Q: What surface does the binder cover on the bacterial enamine deaminase RidA, of the YjgF/YER057c/UK114 family?

Target sequence: MTFRAVNPPGNNIPGISQAAIIESGKLLLLSGHVPFRADGSIAGPELEIQLEQVFSNLDETLKASGSSFRHVARLTIYVRDFQPGLLPTIRSVRDRFIDTAHPPASSLIGVATLFHPEVLVEIDAIATIPA

Starting binder: SEEALKRRGREIALEVARREEGEGVDAEIEEVELRRSHRGHIYVRVAIHVRRPEGDVRLFIYVRPDGDSYKAYVVRRRLN

Modelled complex:
């Protein structure tokens, strides 16, 4: 693994680590990704569909960079008008993409708006590119 | 019923996959799930692996009943 997940005893939250130590590889900083489809349109109106699109877009950028989700050390998830009831949806999509055995460090942040009124979610990441 | 929704969801997803990737494509359904949106809408989520000489893709097709018809939303992920 190019990073090591660190969780003090009693601080285990499913799908996130309390810290991630970068141990090897090049550092890869990913811009905030939004739920654009390849044709430039915004993915369907529901948060789950937009999450699937954003994670798929991140996957595309990771592959283009010579990396993958197993090397994602940190995610920052910005959700418009976040409420705790959205958490199961966010976890469900995220866990289909991340390595849940070695999860990234993570922040989940509610915002009032994103750059476009139809956009419900934006995600950036820090990853490694293995040698 | 849940089985009827899943069956119809499979059918629609394969039609969508053929429209998106071509009529003769090698497509395999990997997952079929009933999902509920935070607004309470029921979806059938279908994951399809499409094998292609130019590189495989995975389609995530969300099918929602709409009267006696359906709406379908597609997320496409290139696998390499």
């Amino acid at each position: 693994m190019t990073f090591r997940a660190v969780n003090p005893p009693g601080n285990n939250i499913p799908g996130i680590s309390q810290a991630a130590i970068i141990e090897s590889g090049k550092l890869l900083l990913l811009s905030g990704h939004v739920p654009f489809r390849a044709d430039g349109s915004i993915a369907g109106p529901e948060l789950e569909i937009q999450l699937e699109q954003v994670f798929s877009n991140l996957d595309e950028t990771l592959k283009a960079s010579g990396s993958s989700f197993r090397h994602v050390a940190r995610l920052t998830i910005y959700v418009r008008d976040f409420q705790p009831g959205l958490l199961p949806t966010i976890r469900s999509v995220r866990d289909r993409f991340i390595d849940t055995a070695h999860p990234p460090a993570s922040s989940l942040i509610g915002v009032a708006t994103l750059f476009h009124p139809e956009v419900l979610v934006e995600i950036d990441a820090i990853a490694t590119i293995p040698a | 019923s849940e089985e009827a929704l899943k069956r119809r969801g499979r059918e629609i997803a394969l039609e969508v996959a053929r429209r998106e990737e071509g009529e003769g494509v090698d497509a395999e359904i990997e997952e079929v799930e009933l999902r509920r949106s935070h607004r309470g809408h029921i979806y059938v989520r279908v994951a399809i692996h499409v094998r292609r000489p130019e590189g495989d893709v995975r389609l995530f097709i969300y099918v929602r009943p709409d009267g006696d018809s359906y709406k379908a939303y597609v997320v496409r992920r290139r696998l390499n």

A: The binder lays its strands across a largely acidic helix running through target E48, E52, D59 and E60. It also reaches the preceding loop around target E46 and a neighboring patch with L86, R96 and F97. All structures and binding verdicts here come from computation, with no measurements behind them.

Q: Each round mutates the baseline, the best binder so far. What does Y62R do in the third strand?

A: It underperforms in silico. Binder Y62 rests against target E48 and I49 and hydrogen-bonds to E52, whereas the arginine variant has no reliable placement. A positive charge seems a poor substitute for the ring, even beside acids.

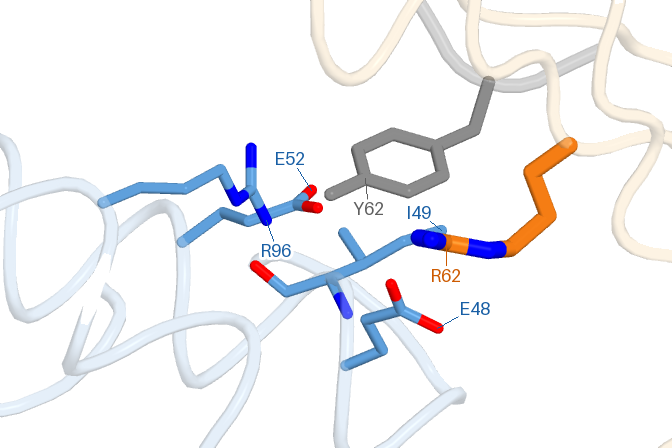
Y62R near target E48, I49 and E52, with the old side chain gray, the new one orange and target residues blue. These views use one predicted model apiece and draw its polar contacts as dashes; only those that persist from model to model count as bonds in the text.

Q: What about R39E in a loop, R45N in the second strand and Y73I in the fourth?

A: Predicted affinity decreases, and the docking becomes uncertain. Originally, binder R39 and R45 form salt bridges with target E46 and E52 respectively, while Y73 covers target G44, P45 and I49. Charge reversal or lost coverage could each contribute.

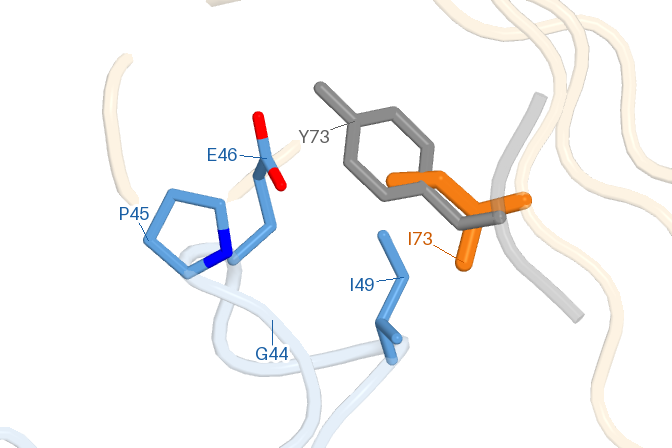
Y73I beside target G44, P45 and I49.

Q: And R45K with Y73V and, also in the fourth strand, R77E?

A: The trio ranks worse, with no dependable model. Lysine keeps its charge, but valine shrinks the cover over target P45, and glutamate replaces an arginine paired with target D59. Repulsion is possible, though no mutation is isolated.

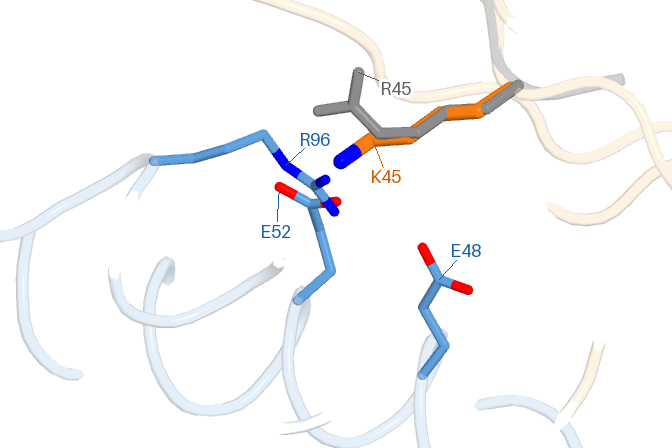
R45K overlaid on the baseline pose, near target E48, E52 and R96.

Q: How do R39K, R45Y and Y62W fare together?

A: They are computed to be unfavorable. All three alter binder residues holding target E46 or E52. Without a trustworthy placement, the effect of the larger rings cannot be separated from that of the lysine.

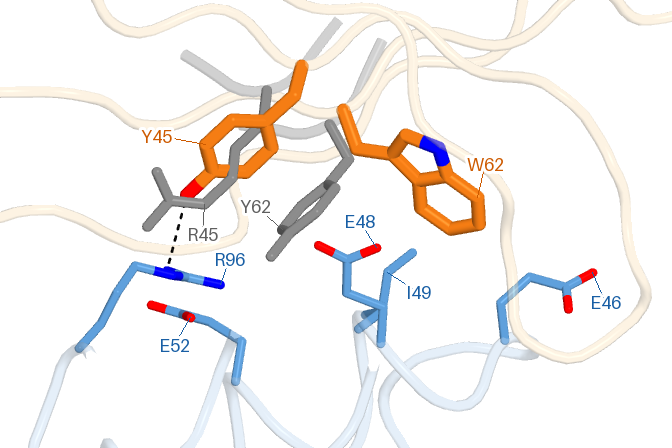
Y62W and R45Y near target E48, I49, E52 and R96.

Q: What follows from Y43L in the second strand and V75I in the fourth?

A: The ranking holds about level, so the baseline stays. Isoleucine sits against target E52 and Q53 as valine does. Binder Y43 has no steady partner, and leucine only grazes target E46. Added contacts elsewhere, including binder E33 pairing with target R96, bring no clear benefit.

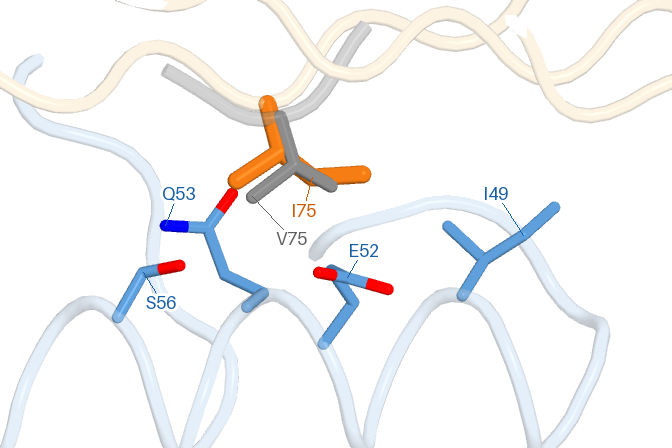
V75I beside target E52 and Q53.

Q: What about E33T in the first strand, R39Y, and F60W in the third?

A: Predicted affinity hardly moves. Threonine gives up a faint contact with target R96, and tyrosine loses the bridge to target E46. Binder F60 leans on target E52; tryptophan adds a hydrogen bond there and reaches R96. Binder R45 switches from target E52 to E48. Gains and losses may cancel.

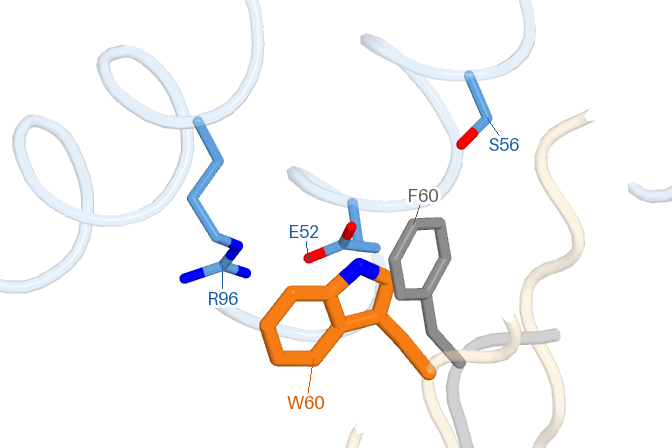
F60W near target E52 and R96.

Q: And Y43R with the fourth-strand mutations V74A and V75Y?

A: This variant underperforms in silico and lacks a settled pose. Binder Y43 and V74 make little contact beforehand, but V75 lies against target E52 and Q53. Tyrosine might crowd that helix, although its companions could also be responsible.

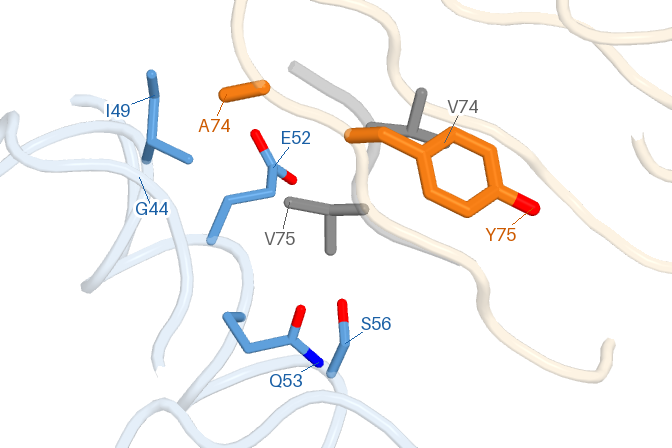
V75Y and V74A overlaid on the baseline pose, near target I49, E52 and Q53.

Q: What does R77I do alone?

A: It is computed to be roughly neutral. Isoleucine keeps arginine's contact with target S56 and F97, losing both the salt bridge to D59 and the like-charge proximity to K63. Those effects plausibly offset each other.

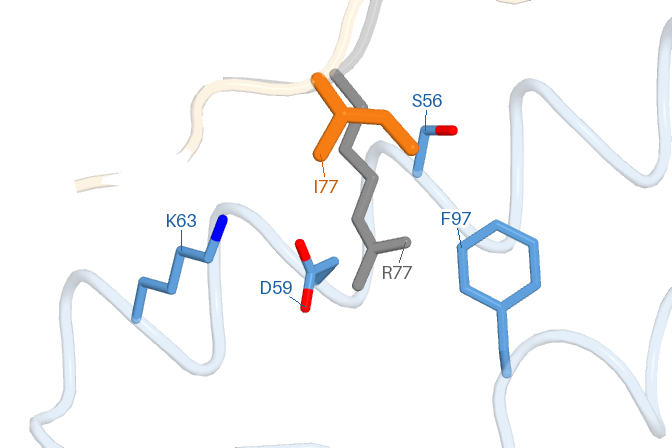
R77I among target S56, D59, K63 and F97.

Q: How about E33G and R45F?

A: The pair ranks about the same. Glycine drops a marginal contact with target R96. Phenylalanine still lies against R96, without arginine's repulsion there or its bridge to target E52. That bridge appears dispensable here, though contacts around target E46 also rearrange.

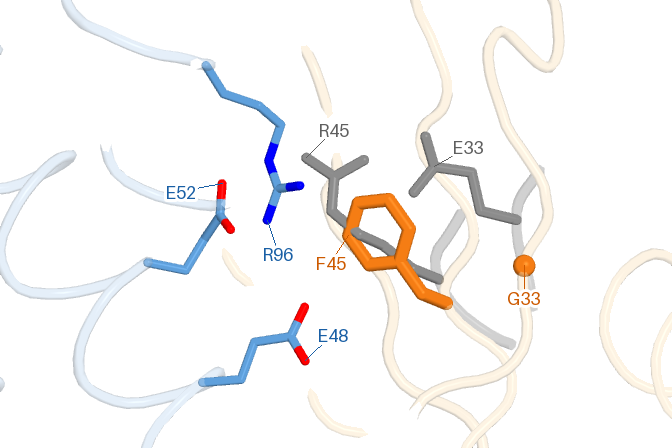
R45F and E33G with target E48, E52 and R96.

Q: And S37A, in the first strand?

A: Predicted affinity is essentially unchanged. Serine only brushes target E46 and alanine has no steady partner, so the hydroxyl seems to contribute little to this baseline.

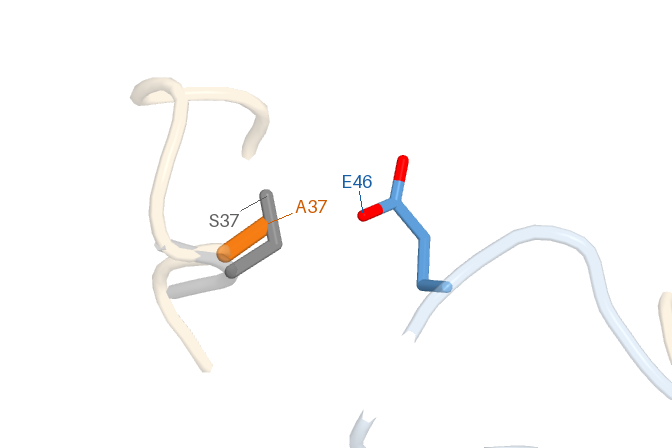
S37A near target E46.

Q: What happens with R39N?

A: It ranks worse, and no convincing pose emerges. Short, neutral asparagine cannot reproduce the salt bridge to target E46. Yet the R39Y combination loses that bridge without penalty, so charge alone does not explain the result.

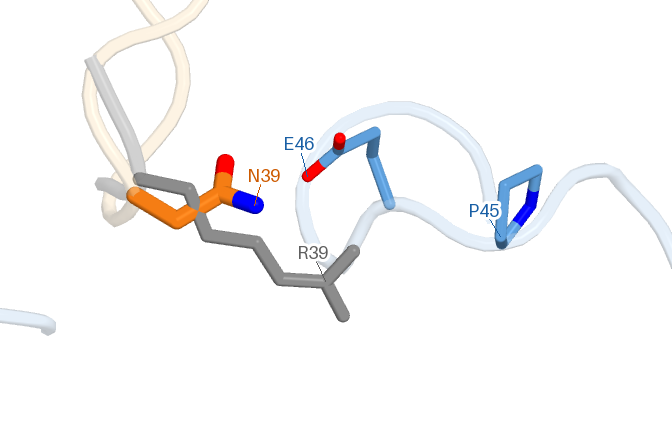
R39N overlaid on the baseline pose, near target P45 and E46.

Q: What about R45Y with F60E?

A: Predicted affinity falls, leaving the placement unresolved. Both original side chains meet target E52. Removing a positive charge and introducing an acid beside that glutamate could be repulsive, but the two effects are not separated.

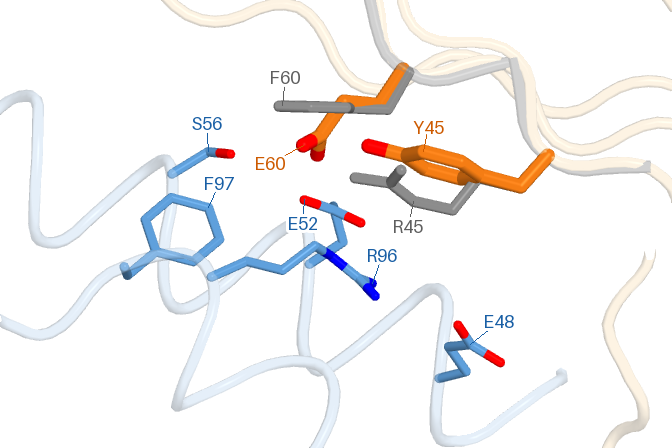
R45Y and F60E overlaid on the baseline pose, near target E48, E52 and R96.

Q: And R45Q, R77V and, in the fourth strand, R78E?

A: The combination is computed to be unfavorable, with no reliable docking. It removes the arginines paired with target E52, D59 and E60. Since other variants tolerate losing binder R45 or R77, suspicion falls on the new acid facing target E60, or on the accumulated losses.

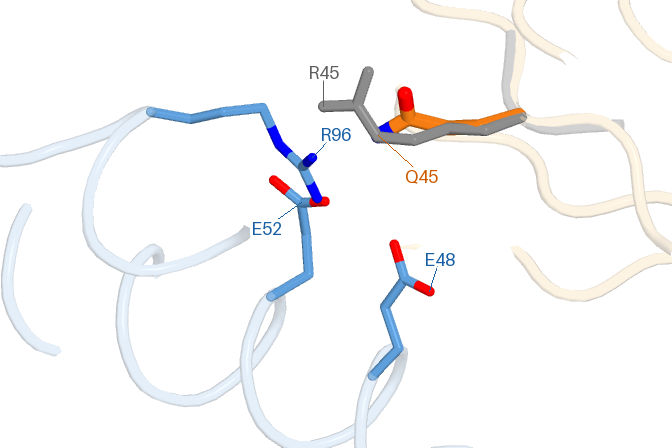
R45Q overlaid on the baseline pose, near target E48, E52 and R96.

Q: How does F60Y fare with the loop mutation L79H?

A: It underperforms in silico. Binder F60 rests on target E52 and L79 scarcely reaches target K63. Both replacements add polar groups, but their positions are uncertain and the old contacts offer no clear explanation.

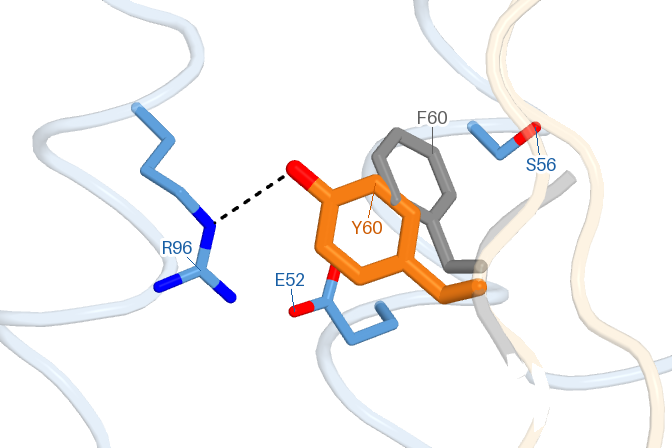
F60Y near target E52, S56 and R96.

Q: What about H41N, in the second strand, with R77Q?

A: Predicted affinity increases, and this becomes the baseline. Asparagine turns histidine's faint touch on target E46 into a hydrogen bond. Glutamine hydrogen-bonds to target D59 in place of the salt bridge, without a positive charge beside K63. Neutral amides seem to suit both sites, though they share the credit. Binder R64 loses its bridge to target E46.

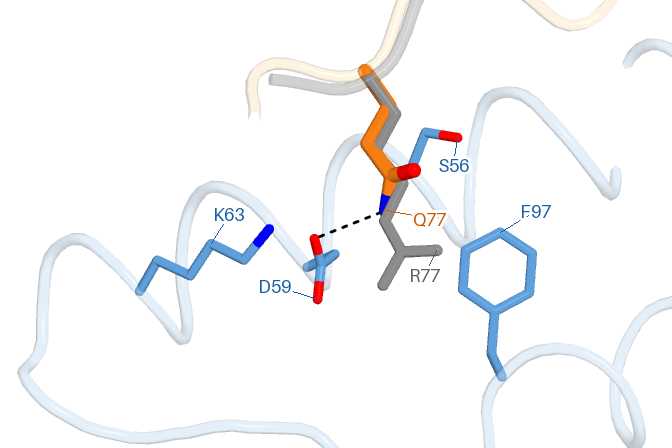
R77Q among target S56, D59, K63 and F97.

Q: What does V75I do by itself on this baseline?

A: It ranks far worse. Valine fits against target E52 and Q53, while the isoleucine variant cannot be placed with confidence. The same mutation is tolerated alongside Y43L in the starting binder, so its effect seems to depend on context; the contacts do not show why.

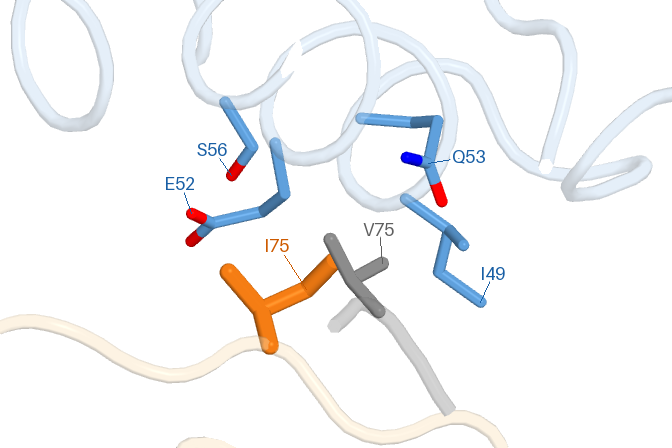
V75I near target I49, E52 and Q53.

Q: And Y43R, Y62F and the fourth-strand mutation R76W?

A: Predicted affinity drops sharply, and the pose is uncertain. Binder Y43 now rests on target E46, so arginine replaces an engaged ring. Phenylalanine lacks the hydroxyl that bonds to target E52, and tryptophan adds bulk where arginine skims target Q53 and S56. Any of these could matter.

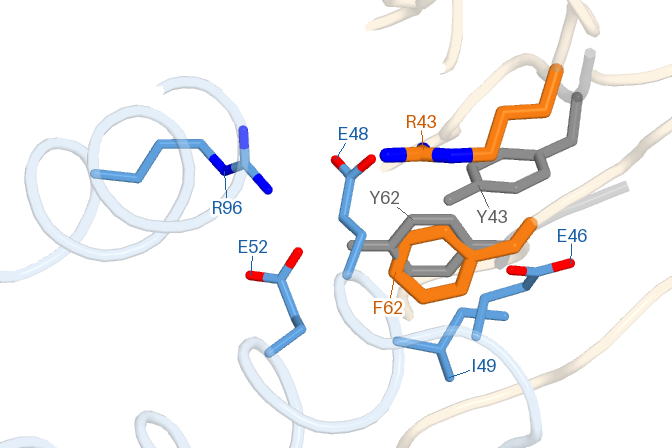
Y62F and Y43R overlaid on the baseline pose, near target E46, I49 and E52.

Q: What about Y62W alone?

A: It outperforms the baseline in silico by a wide margin and is carried forward. Like tyrosine, tryptophan lies against target E48 and I49 and hydrogen-bonds to E52. Its broader ring may fit better while still offering a donor, and binder L79 gains a backbone hydrogen bond with target K63. The earlier setback with Y62W may reflect its companion mutations or the different baseline.

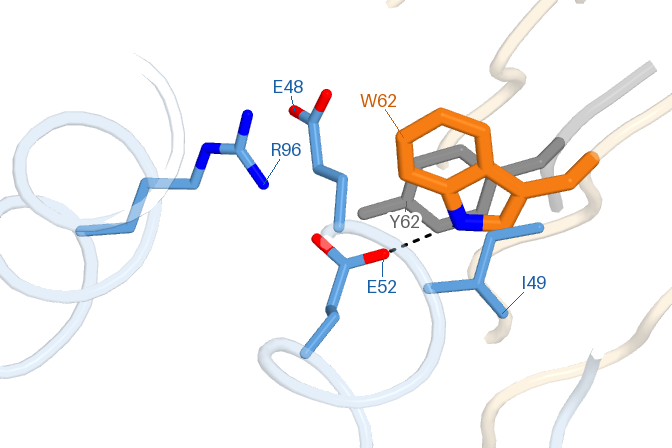
Y62W beside target E48, I49 and E52.

Q: And H38D in a loop, with R58I and F60R in the third strand?

A: The set ranks better and is kept. Aspartate retains histidine's contact with target L86 and adds a hydrogen bond to T89. Neither residue at binder position 58 has a steady partner. Arginine at 60 trades contact with target E52 for R96, despite their like charges. Elsewhere, binder R45 gains a bridge to target E48, R76 a backbone hydrogen bond with target S56, and Q77 contact with target F97, while the L79 bond disappears. No single mutation can claim the gain.

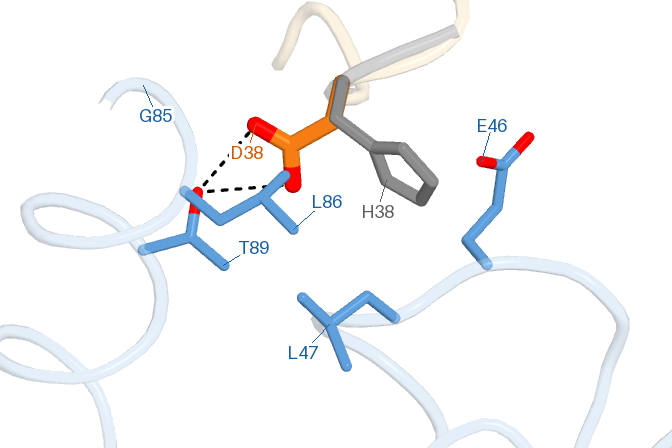
H38D near target L86 and T89.

Q: Which design comes out best overall?

A: The one carrying H38D, H41N, R58I, F60R, Y62W and R77Q. It ranks far better than the start, with a confidently modelled interface.

Final binder: SEEALKRRGREIALEVARREEGEGVDAEIEEVELRRSDRGNIYVRVAIHVRRPEGDVILRIWVRPDGDSYKAYVVRQRLN

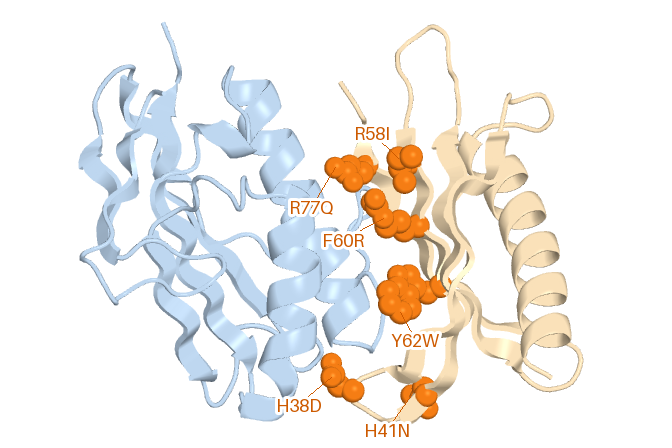
The final complex, with the target pale blue, the binder pale orange and side chains that differ from the start as orange spheres.

Q: What does this target want from a binder?

A: The predictions favor a large aromatic hydrogen-bond donor at binder position 62, preferably tryptophan, covering target E48 and I49 and bonding to E52. Beside it, the best model keeps binder Y73 over target G44, P45 and I49, and compact V75 against the helix.

Binder arginines at 35, 45 and 78 pair with target E48, E52 and E60, while binder S37, N41 and Y43 donate hydrogen bonds to target E46. Position 77 accepts a neutral side chain near target F97. Binder Q77, N41, D38 and R60 are favored only as parts of combinations.

The predictions argue against arginine at binder position 62, asparagine at 39 and, in the improved background, isoleucine at 75. More tentatively, they discourage new acids facing the target's acidic residues.